# Varying a nanobody against a fish SH2 domain

The binder covered a stretch of β-strands, the neighboring loops and part of a helix on an SH2 domain-containing protein from Percomorphaceae. This surface mixed aromatic side chains with charged ones. Every structure and every effect on binding described here was computed, and none was measured.

Target sequence: MEREGLFIQSIYYGKIGSVVTERLLERFGQDGSFLLRDSETVQGAYCLCVRKAPFVYTYRLSHSTSGWSLQDSGESLRRFEALESLINHYRRVTVTRVGIVPLIAPLNKTQIPDSICEEFLYLEMSSGSSKT

Starting nanobody: QVQLQESGGGLVQAGGSLRVSCAASGRTSRFPNMAWFRQAPGKEREFLAAMDYQGNTEYGDSVRGRFTISRDYAKNSVDLQLDGLRPEDTAVYYCAASNFVTGFFTNEEDYYWGQGTQVTVSS

Here is the predicted structure of the unmutated complex.
């Protein structure tokens, strides 16, 4: 992630779990809002999380020498050199063609006070719901 | 904290029916995928049925045509109607839920699991 540009850095929340993700998207997002976080079960993998009420959809992202891929799409074999290129691709394509929820509004970290993120992380650590 | 709670298990005669239910709590959004599994003593956990965010269903071969999955999105719950029950259906029935849109049958740490409900079929 540190090698990615400013856009990716602005939506990358690091080591948060699904409960914190849902609270952030509920409180600060709208339908079509999305963010990136670490996968807690697969080293070197990440999650793209998208709100579409009443659901939050999670897609696995993997990075290899062949590039970035979205594992949970109809295009799981497609590869991208840069993660921003992957995101831009899936913002352009239609839901019916690739079977993913529309990526409309990135949830920028600057919209969220640091104290709120710390509060939500504390609650998640207490609850034990960190797997995704 | 996300919790899944099963109910509706019990003792039933062969050929009978039961309805098992699972309610999710501890979150405001609904799970995209919910599923039912079972485990008999000394056997591996067996997939029974799943329903995704679009209402698509998948059934295990041993129960296709006998079991019917349904969801109540307003209650964030999933039910499994068990018809034509046989003694070999005796097991603990587990509810499972996932944030992922694919992979109904993944046996990974990504699922939330309930505590299970016992179904016993006599005769």
């Amino acid at each position: 992630m540190e090698r990615e540009g400013l856009f990716i850095q602005s939506i990358y929340y690091g080591k948060i779990g699904s409960v914190v993700t849902e609270r952030l998207l509920e409180r600060f997002g709208q339908d079509g809002s999305f963010l990136l976080r670490d996968s807690e079960t697969v080293q070197g993998a990440y999650c793209l999380c998208v709100r579409k009420a009443p659901f939050v959809y999670t897609y696995r992202l993997s990075h290899s020498t062949s590039g970035w891929s979205l594992q949970d799409s109809g295009e799981s074999l497609r590869r991208f050199e840069a993660l921003e290129s992957l995101i831009n691709h899936y913002r352009r394509v239609t839901v019916t063609r690739v079977g993913i929820v529309p990526l409309i509004a990135p949830l920028n970290k600057t919209q969220i006070p640091d104290s709120i993120c710390e509060e939500f992380l504390y609650l998640e650590m207490s609850s034990g719901s960190s797997k995704t | 904290q996300v919790q899944l709670q099963e109910s509706g298990g019990g003792l039933v005669q062969a050929g009978g029916s039961l309805r098992v239910s699972c309610a999710a709590s501890g979150r405001t959004s609904r799970f995209p995928n919910m599923a039912w599994f079972r485990q008999a003593p000394g056997k591996e956990r067996e997939f029974l049925a799943a329903m995704d965010y679009q209402g698509n269903t998948e059934y295990g071969d041993s129960v296709r045509g006998r079991f019917t999955i349904s969801r109540d999105y307003a209650k964030n719950s999933v039910d499994l109607q068990l018809d034509g029950l046989r003694p070999e259906d005796t097991a603990v029935y587990y509810c499972a839920a996932s944030n992922f849109v694919t992979g109904f049958f993944t046996n990974e740490e990504d699922y939330y699991w309930g505590q299970g409900t016992q179904v016993t079929v006599s005769s």

Residues are numbered sequentially along each chain, without an antibody numbering scheme. Each variant was built on the best design so far, called the reference, and compared with it.

## R30V

The starting nanobody had no reliable modelled placement, so R30 in CDR1 had no known partners. Carrying R30V, the binder was predicted to bind worse than the reference. Its placement remained uncertain, leaving no contacts to explain the decline, and arginine stayed.

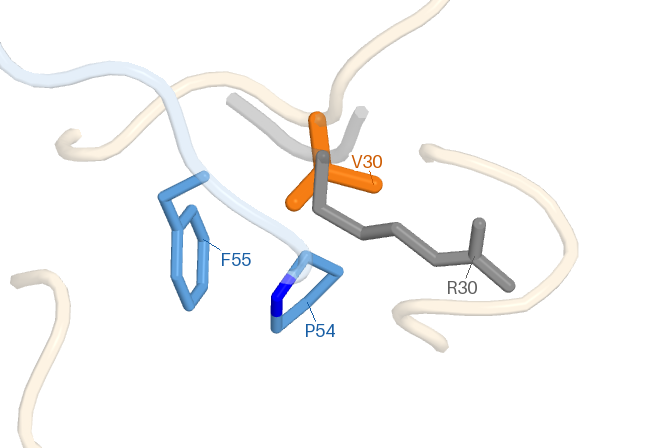
R30V near target P54 and F55, with the old side chain gray, the new one orange and target residues blue. Each close-up shows one of several predicted models, with close polar atoms joined by dashes; some don't hold up in repeat predictions, and the text doesn't count them.

## T102D

T102 in CDR3 likewise had no assignable contacts. T102D yielded a tighter predicted binder and became the reference. The complex now had a credible arrangement, with D102 forming a salt bridge to target R60. Unlike neutral threonine, aspartate complements arginine's charge, which probably helped locate the loop.

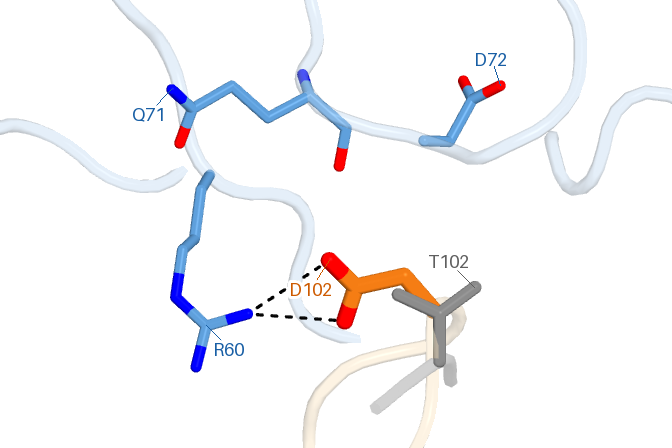
T102D with target R60, Q71 and D72.

## Y53M and V101N

Y53 in CDR2 lay against target F55 and Y57. V101 in CDR3 packed against target Y57 and Y59, with a backbone-to-backbone hydrogen bond to T58. What Y53M and V101N together produced was far weaker predicted binding, and they were dropped. The model no longer placed the binder reliably. Removing a ring or putting a polar amide against aromatic residues could each have been responsible.

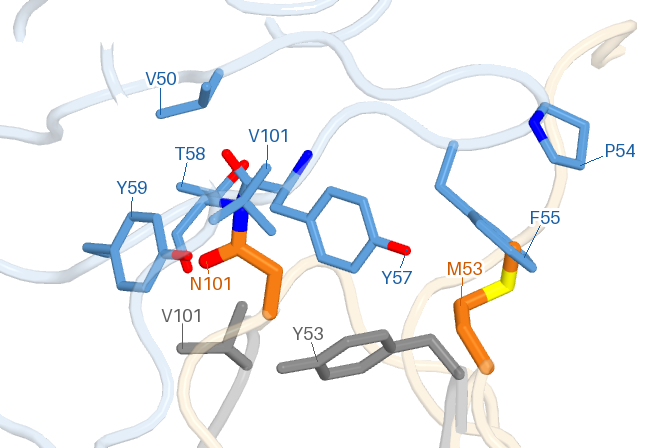
Y53M and V101N laid onto the earlier design's pose, with target F55, Y57, T58 and Y59.

## N99I and N107S

In CDR3, N99 hydrogen-bonded to target T58, backbone to backbone, while N107 grazed target V42. It would seem from the models that N99I with N107S left affinity lower, so neither was kept. The binder's position became uncertain. Isoleucine's branching may have disturbed the backbone pairing, but its effect could not be separated from serine's.

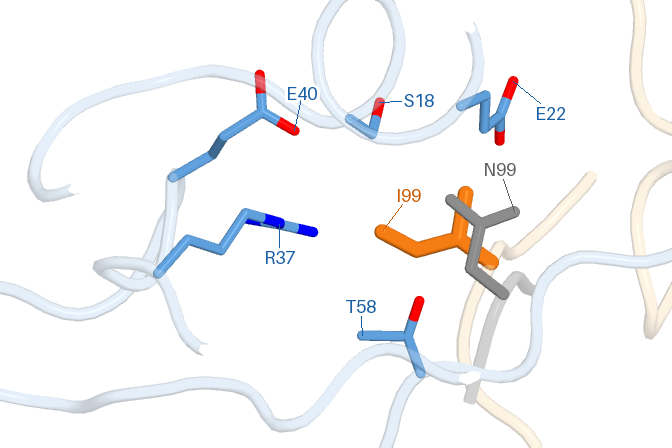
N99I with target S18, E22, R37, E40 and T58.

## T106G

T106 in CDR3 made a hydrogen bond to target R60. Carrying T106G, the binder was expected to bind better, and it became the reference. Glycine only brushed R60, so the contacts did not explain the gain. Its backbone freedom may have let the loop settle more comfortably.

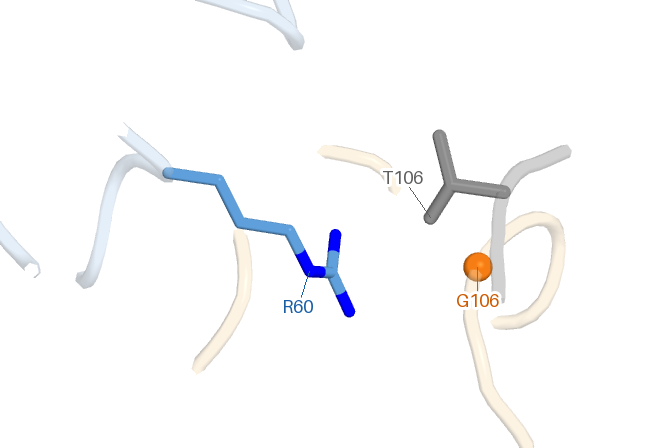
T106G with target R60.

## D110P

D110 in CDR3 rested against target T41, hydrogen-bonded to it and formed a salt bridge with target R60. D110P yielded a far looser predicted binder and was discarded. No dependable placement remained. Proline removes the carboxylate and constrains the backbone, either of which could have undone this polar anchor.

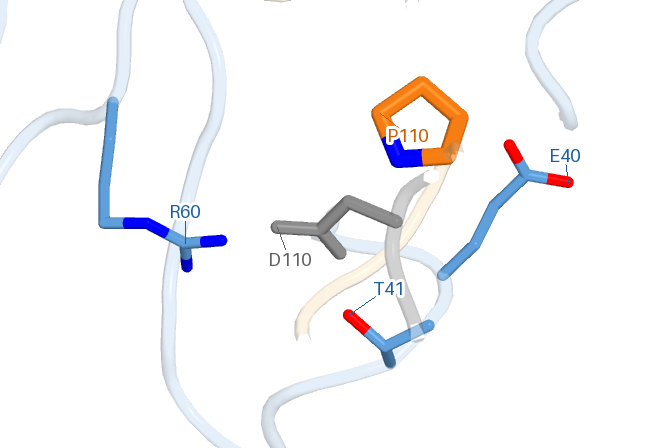
D110P with target E40, T41 and R60.

## P32H

P32 in CDR1 sat against target F55 and Y57. With P32H, the computed result was much weaker binding, and proline stayed. The complex lost its defined arrangement, perhaps because histidine was too large and polar for a spot suited to a compact, nonpolar side chain.

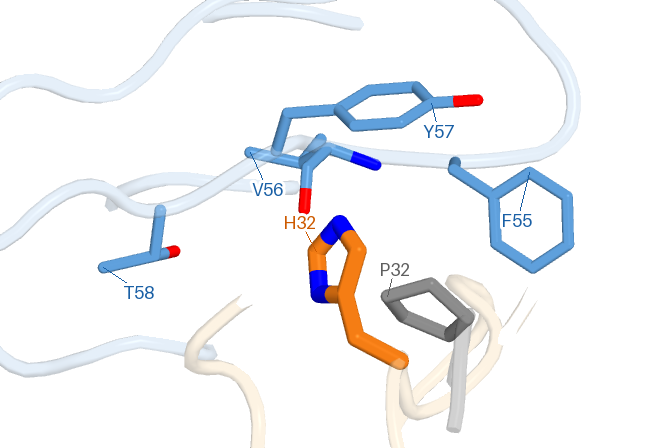
P32H with target F55, V56, Y57 and T58.

## F100Q

F100 in CDR3 packed against target C47, T58 and R60. F100Q appeared to leave predicted affinity far lower and was rejected. The binder could no longer be placed with confidence. Flexible, polar glutamine was presumably a poor substitute for a flat ring that can cover cysteine and lie along arginine.

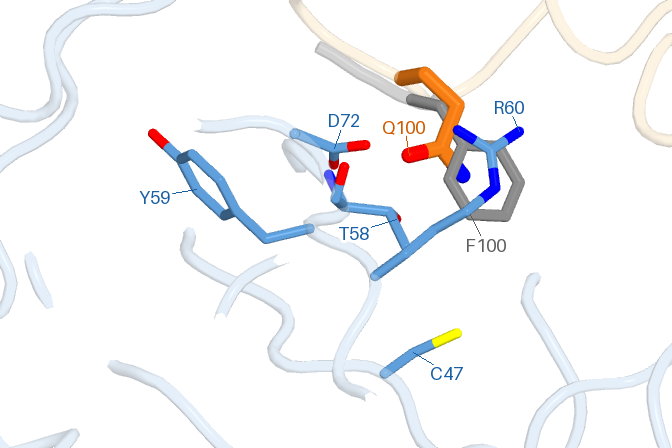
F100Q laid onto the earlier design's pose, with target C47, T58 and R60.

## E109K

E109 in CDR3 leaned on target T41. Carrying E109K, the binder was predicted to bind better and became the reference. Lysine made only glancing contact with T41, which did not account for the improvement. Reversing the charge may have eased repulsion from nearby acids, such as target E40.

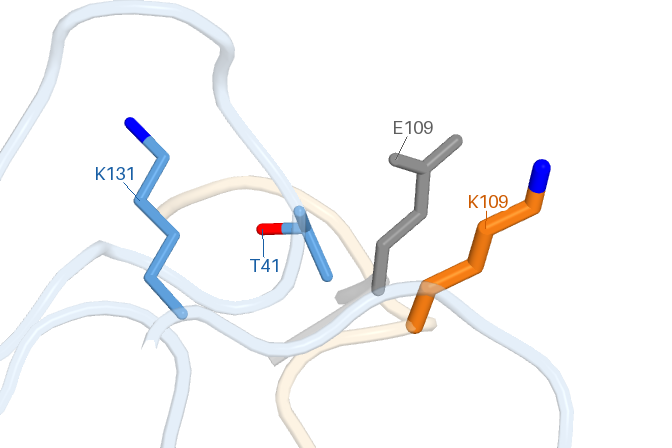
E109K with target T41 and K131.

## F31L

F31 in CDR1 only skimmed target F55. F31L yielded a looser binder in the models and was not retained. Leucine skimmed F55 too, but binder T28 lost its packing and hydrogen bond with target E26, and binder R30 lost its backbone hydrogen bond to target P54. The phenylalanine may therefore have shaped CDR1 for its neighbors.

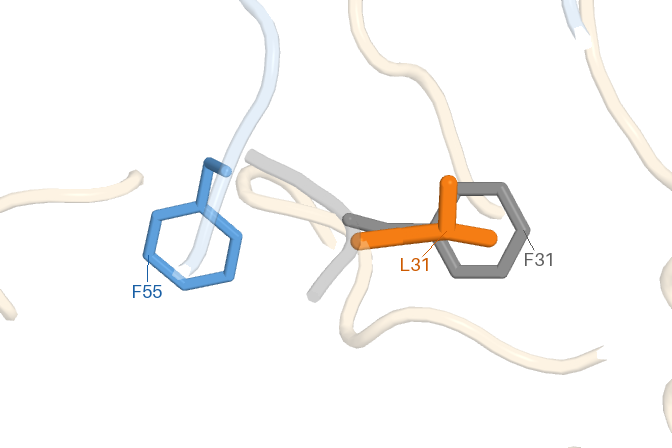
F31L with target F55.

## P32E

In this reference, binder P32 packed against target F55. What P32E produced was far weaker predicted binding, so proline again stayed. As with histidine, no trustworthy placement emerged. A longer, charged side chain probably fitted poorly against the aromatic surface.

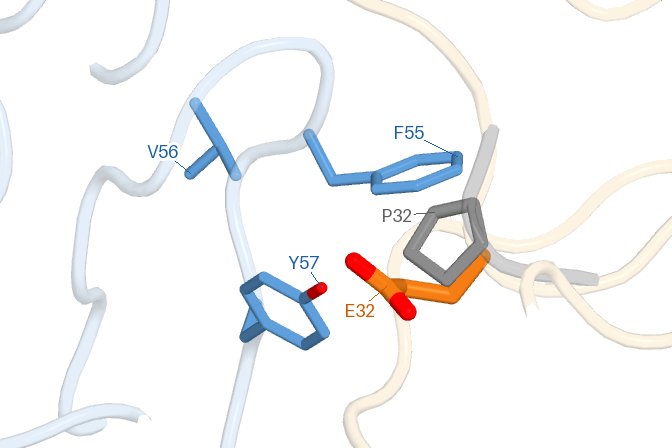
P32E laid onto the earlier design's pose, with target F55, V56 and Y57.

## Y53R

Binder Y53 still lay against target F55 and Y57. The models suggested that Y53R left affinity lower, and it was dropped. Arginine packed against the same rings and added a hydrogen bond to Y57, but binder T28 stopped packing against target E26. Tyrosine's rigid ring may fit here better than a flexible chain, consistent with the earlier variant containing methionine.

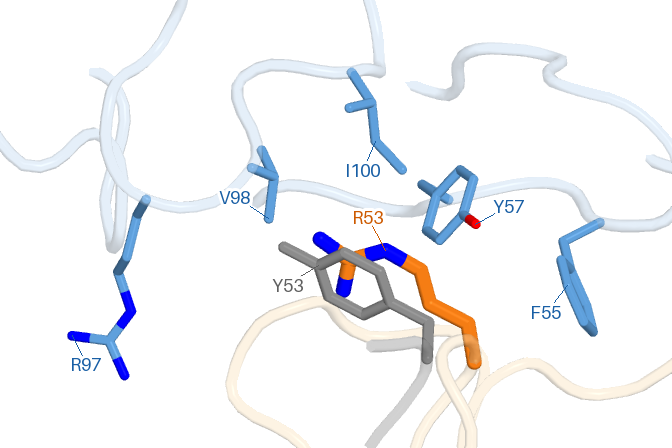
Y53R with target F55, Y57, R97, V98 and I100.

## S29N and D110E

S29 in CDR1 hydrogen-bonded to target E22, while binder D110 engaged target T41 and R60. Carrying S29N and D110E, the binder was predicted to bind worse, and neither was kept. E110 preserved the aspartate's contacts and added a backbone hydrogen bond with target K131. N29 merely grazed target E22, E26, P54 and V56. Losing serine's hydrogen bond was a plausible cause, though neither replacement was tested alone.

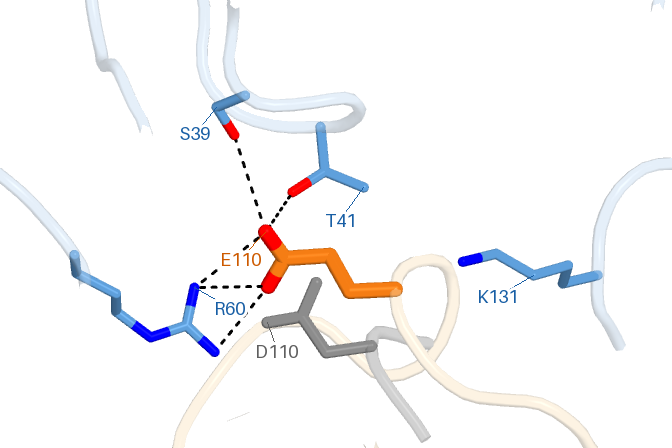
D110E with target S39, T41, R60 and K131.

## V101L

Binder V101 combined packing against target Y57 and Y59 with its backbone bond to T58. V101L yielded a much looser predicted binder, and valine stayed. Leucine still reached the tyrosines, but the backbone bond disappeared. Valine's compact, β-branched shape favors an extended backbone, an advantage that both leucine and the earlier asparagine probably lacked.

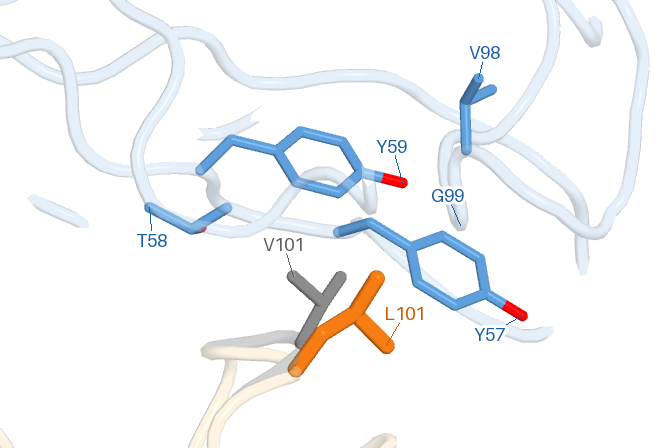
V101L with target Y57, T58 and Y59.

## F105L

F105 in CDR3 packed against target S73 and G74 and made a backbone hydrogen bond with target R60. What F105L produced was essentially unaltered predicted binding, so the reference stood. Leucine held no persistent target contact, suggesting that the phenylalanine's interactions contributed little overall.

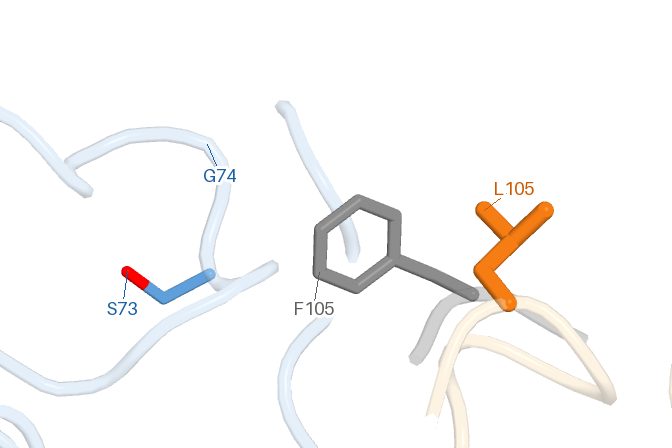
F105L with target S73 and G74.

## P32V and F105D

Binder P32 touched target F55, and binder F105 contacted target S73, G74 and R60. It would seem that P32V with F105D left predicted affinity far higher, and this variant became the reference. V32 packed against target F55 and Y57, whereas D105 made no lasting contact.

Elsewhere, target E26 gained a salt bridge with binder R27 and hydrogen bonds with binder S29, while losing its contacts with binder T28. Binder Y112 lost a hydrogen bond to target S18. Small, nonpolar valine may have suited the aromatic patch, unlike histidine or glutamate, and let CDR1 shift. Neither replacement was isolated, however, so the gain belonged to the pair.

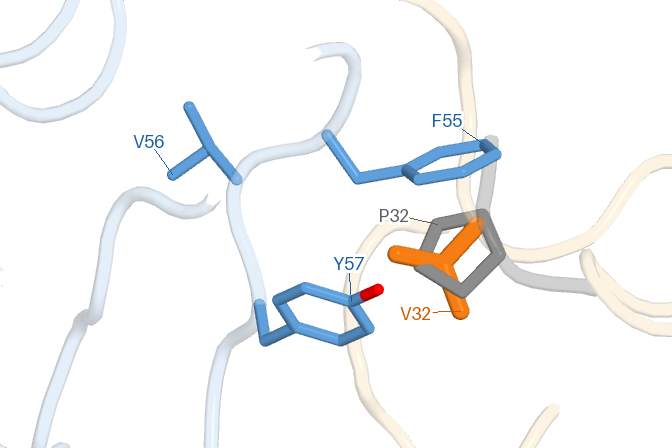
P32V with target F55, V56 and Y57.

## The resulting design

The best design carried P32V, T102D, F105D, T106G and E109K. It had a confidently modelled interface and was predicted to bind far better than the starting nanobody.

Its sequence: QVQLQESGGGLVQAGGSLRVSCAASGRTSRFVNMAWFRQAPGKEREFLAAMDYQGNTEYGDSVRGRFTISRDYAKNSVDLQLDGLRPEDTAVYYCAASNFVDGFDGNEKDYYWGQGTQVTVSS

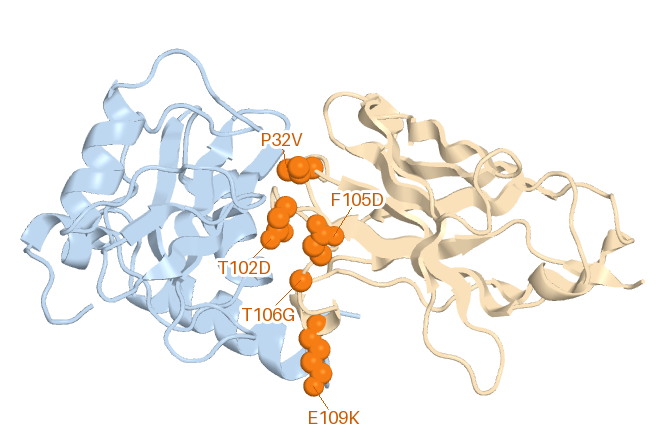
The final complex, with the target pale blue, the binder pale orange and side chains that differ from the start as orange spheres.

## What this target wants from a binder

On the target's aromatic patch of F55, Y57 and Y59, the predictions favored closely fitted packing: a small nonpolar residue at binder position 32, tyrosine at 53 and valine at 101. Binder N99 and V101 paired with the backbone of target T58, and F100 between them supplied a ring against target C47, T58 and R60.

Around target R60, the models favored acidic side chains at binder positions 102 and 110, the latter also hydrogen-bonding to target T41. Target E22 and E26 took basic or hydrogen-bonding partners, including binder R27, S29 and Y112. Binder R30 and F31 appeared worth preserving near target P54 and F55. Glycine at 106 and lysine at 109 were preferred despite little direct contact, while position 105 did not need a ring.

The predictions argued against larger polar residues at binder position 32, arginine at 53, glutamine at 100, proline at 110 and even the conservative change to leucine at 101.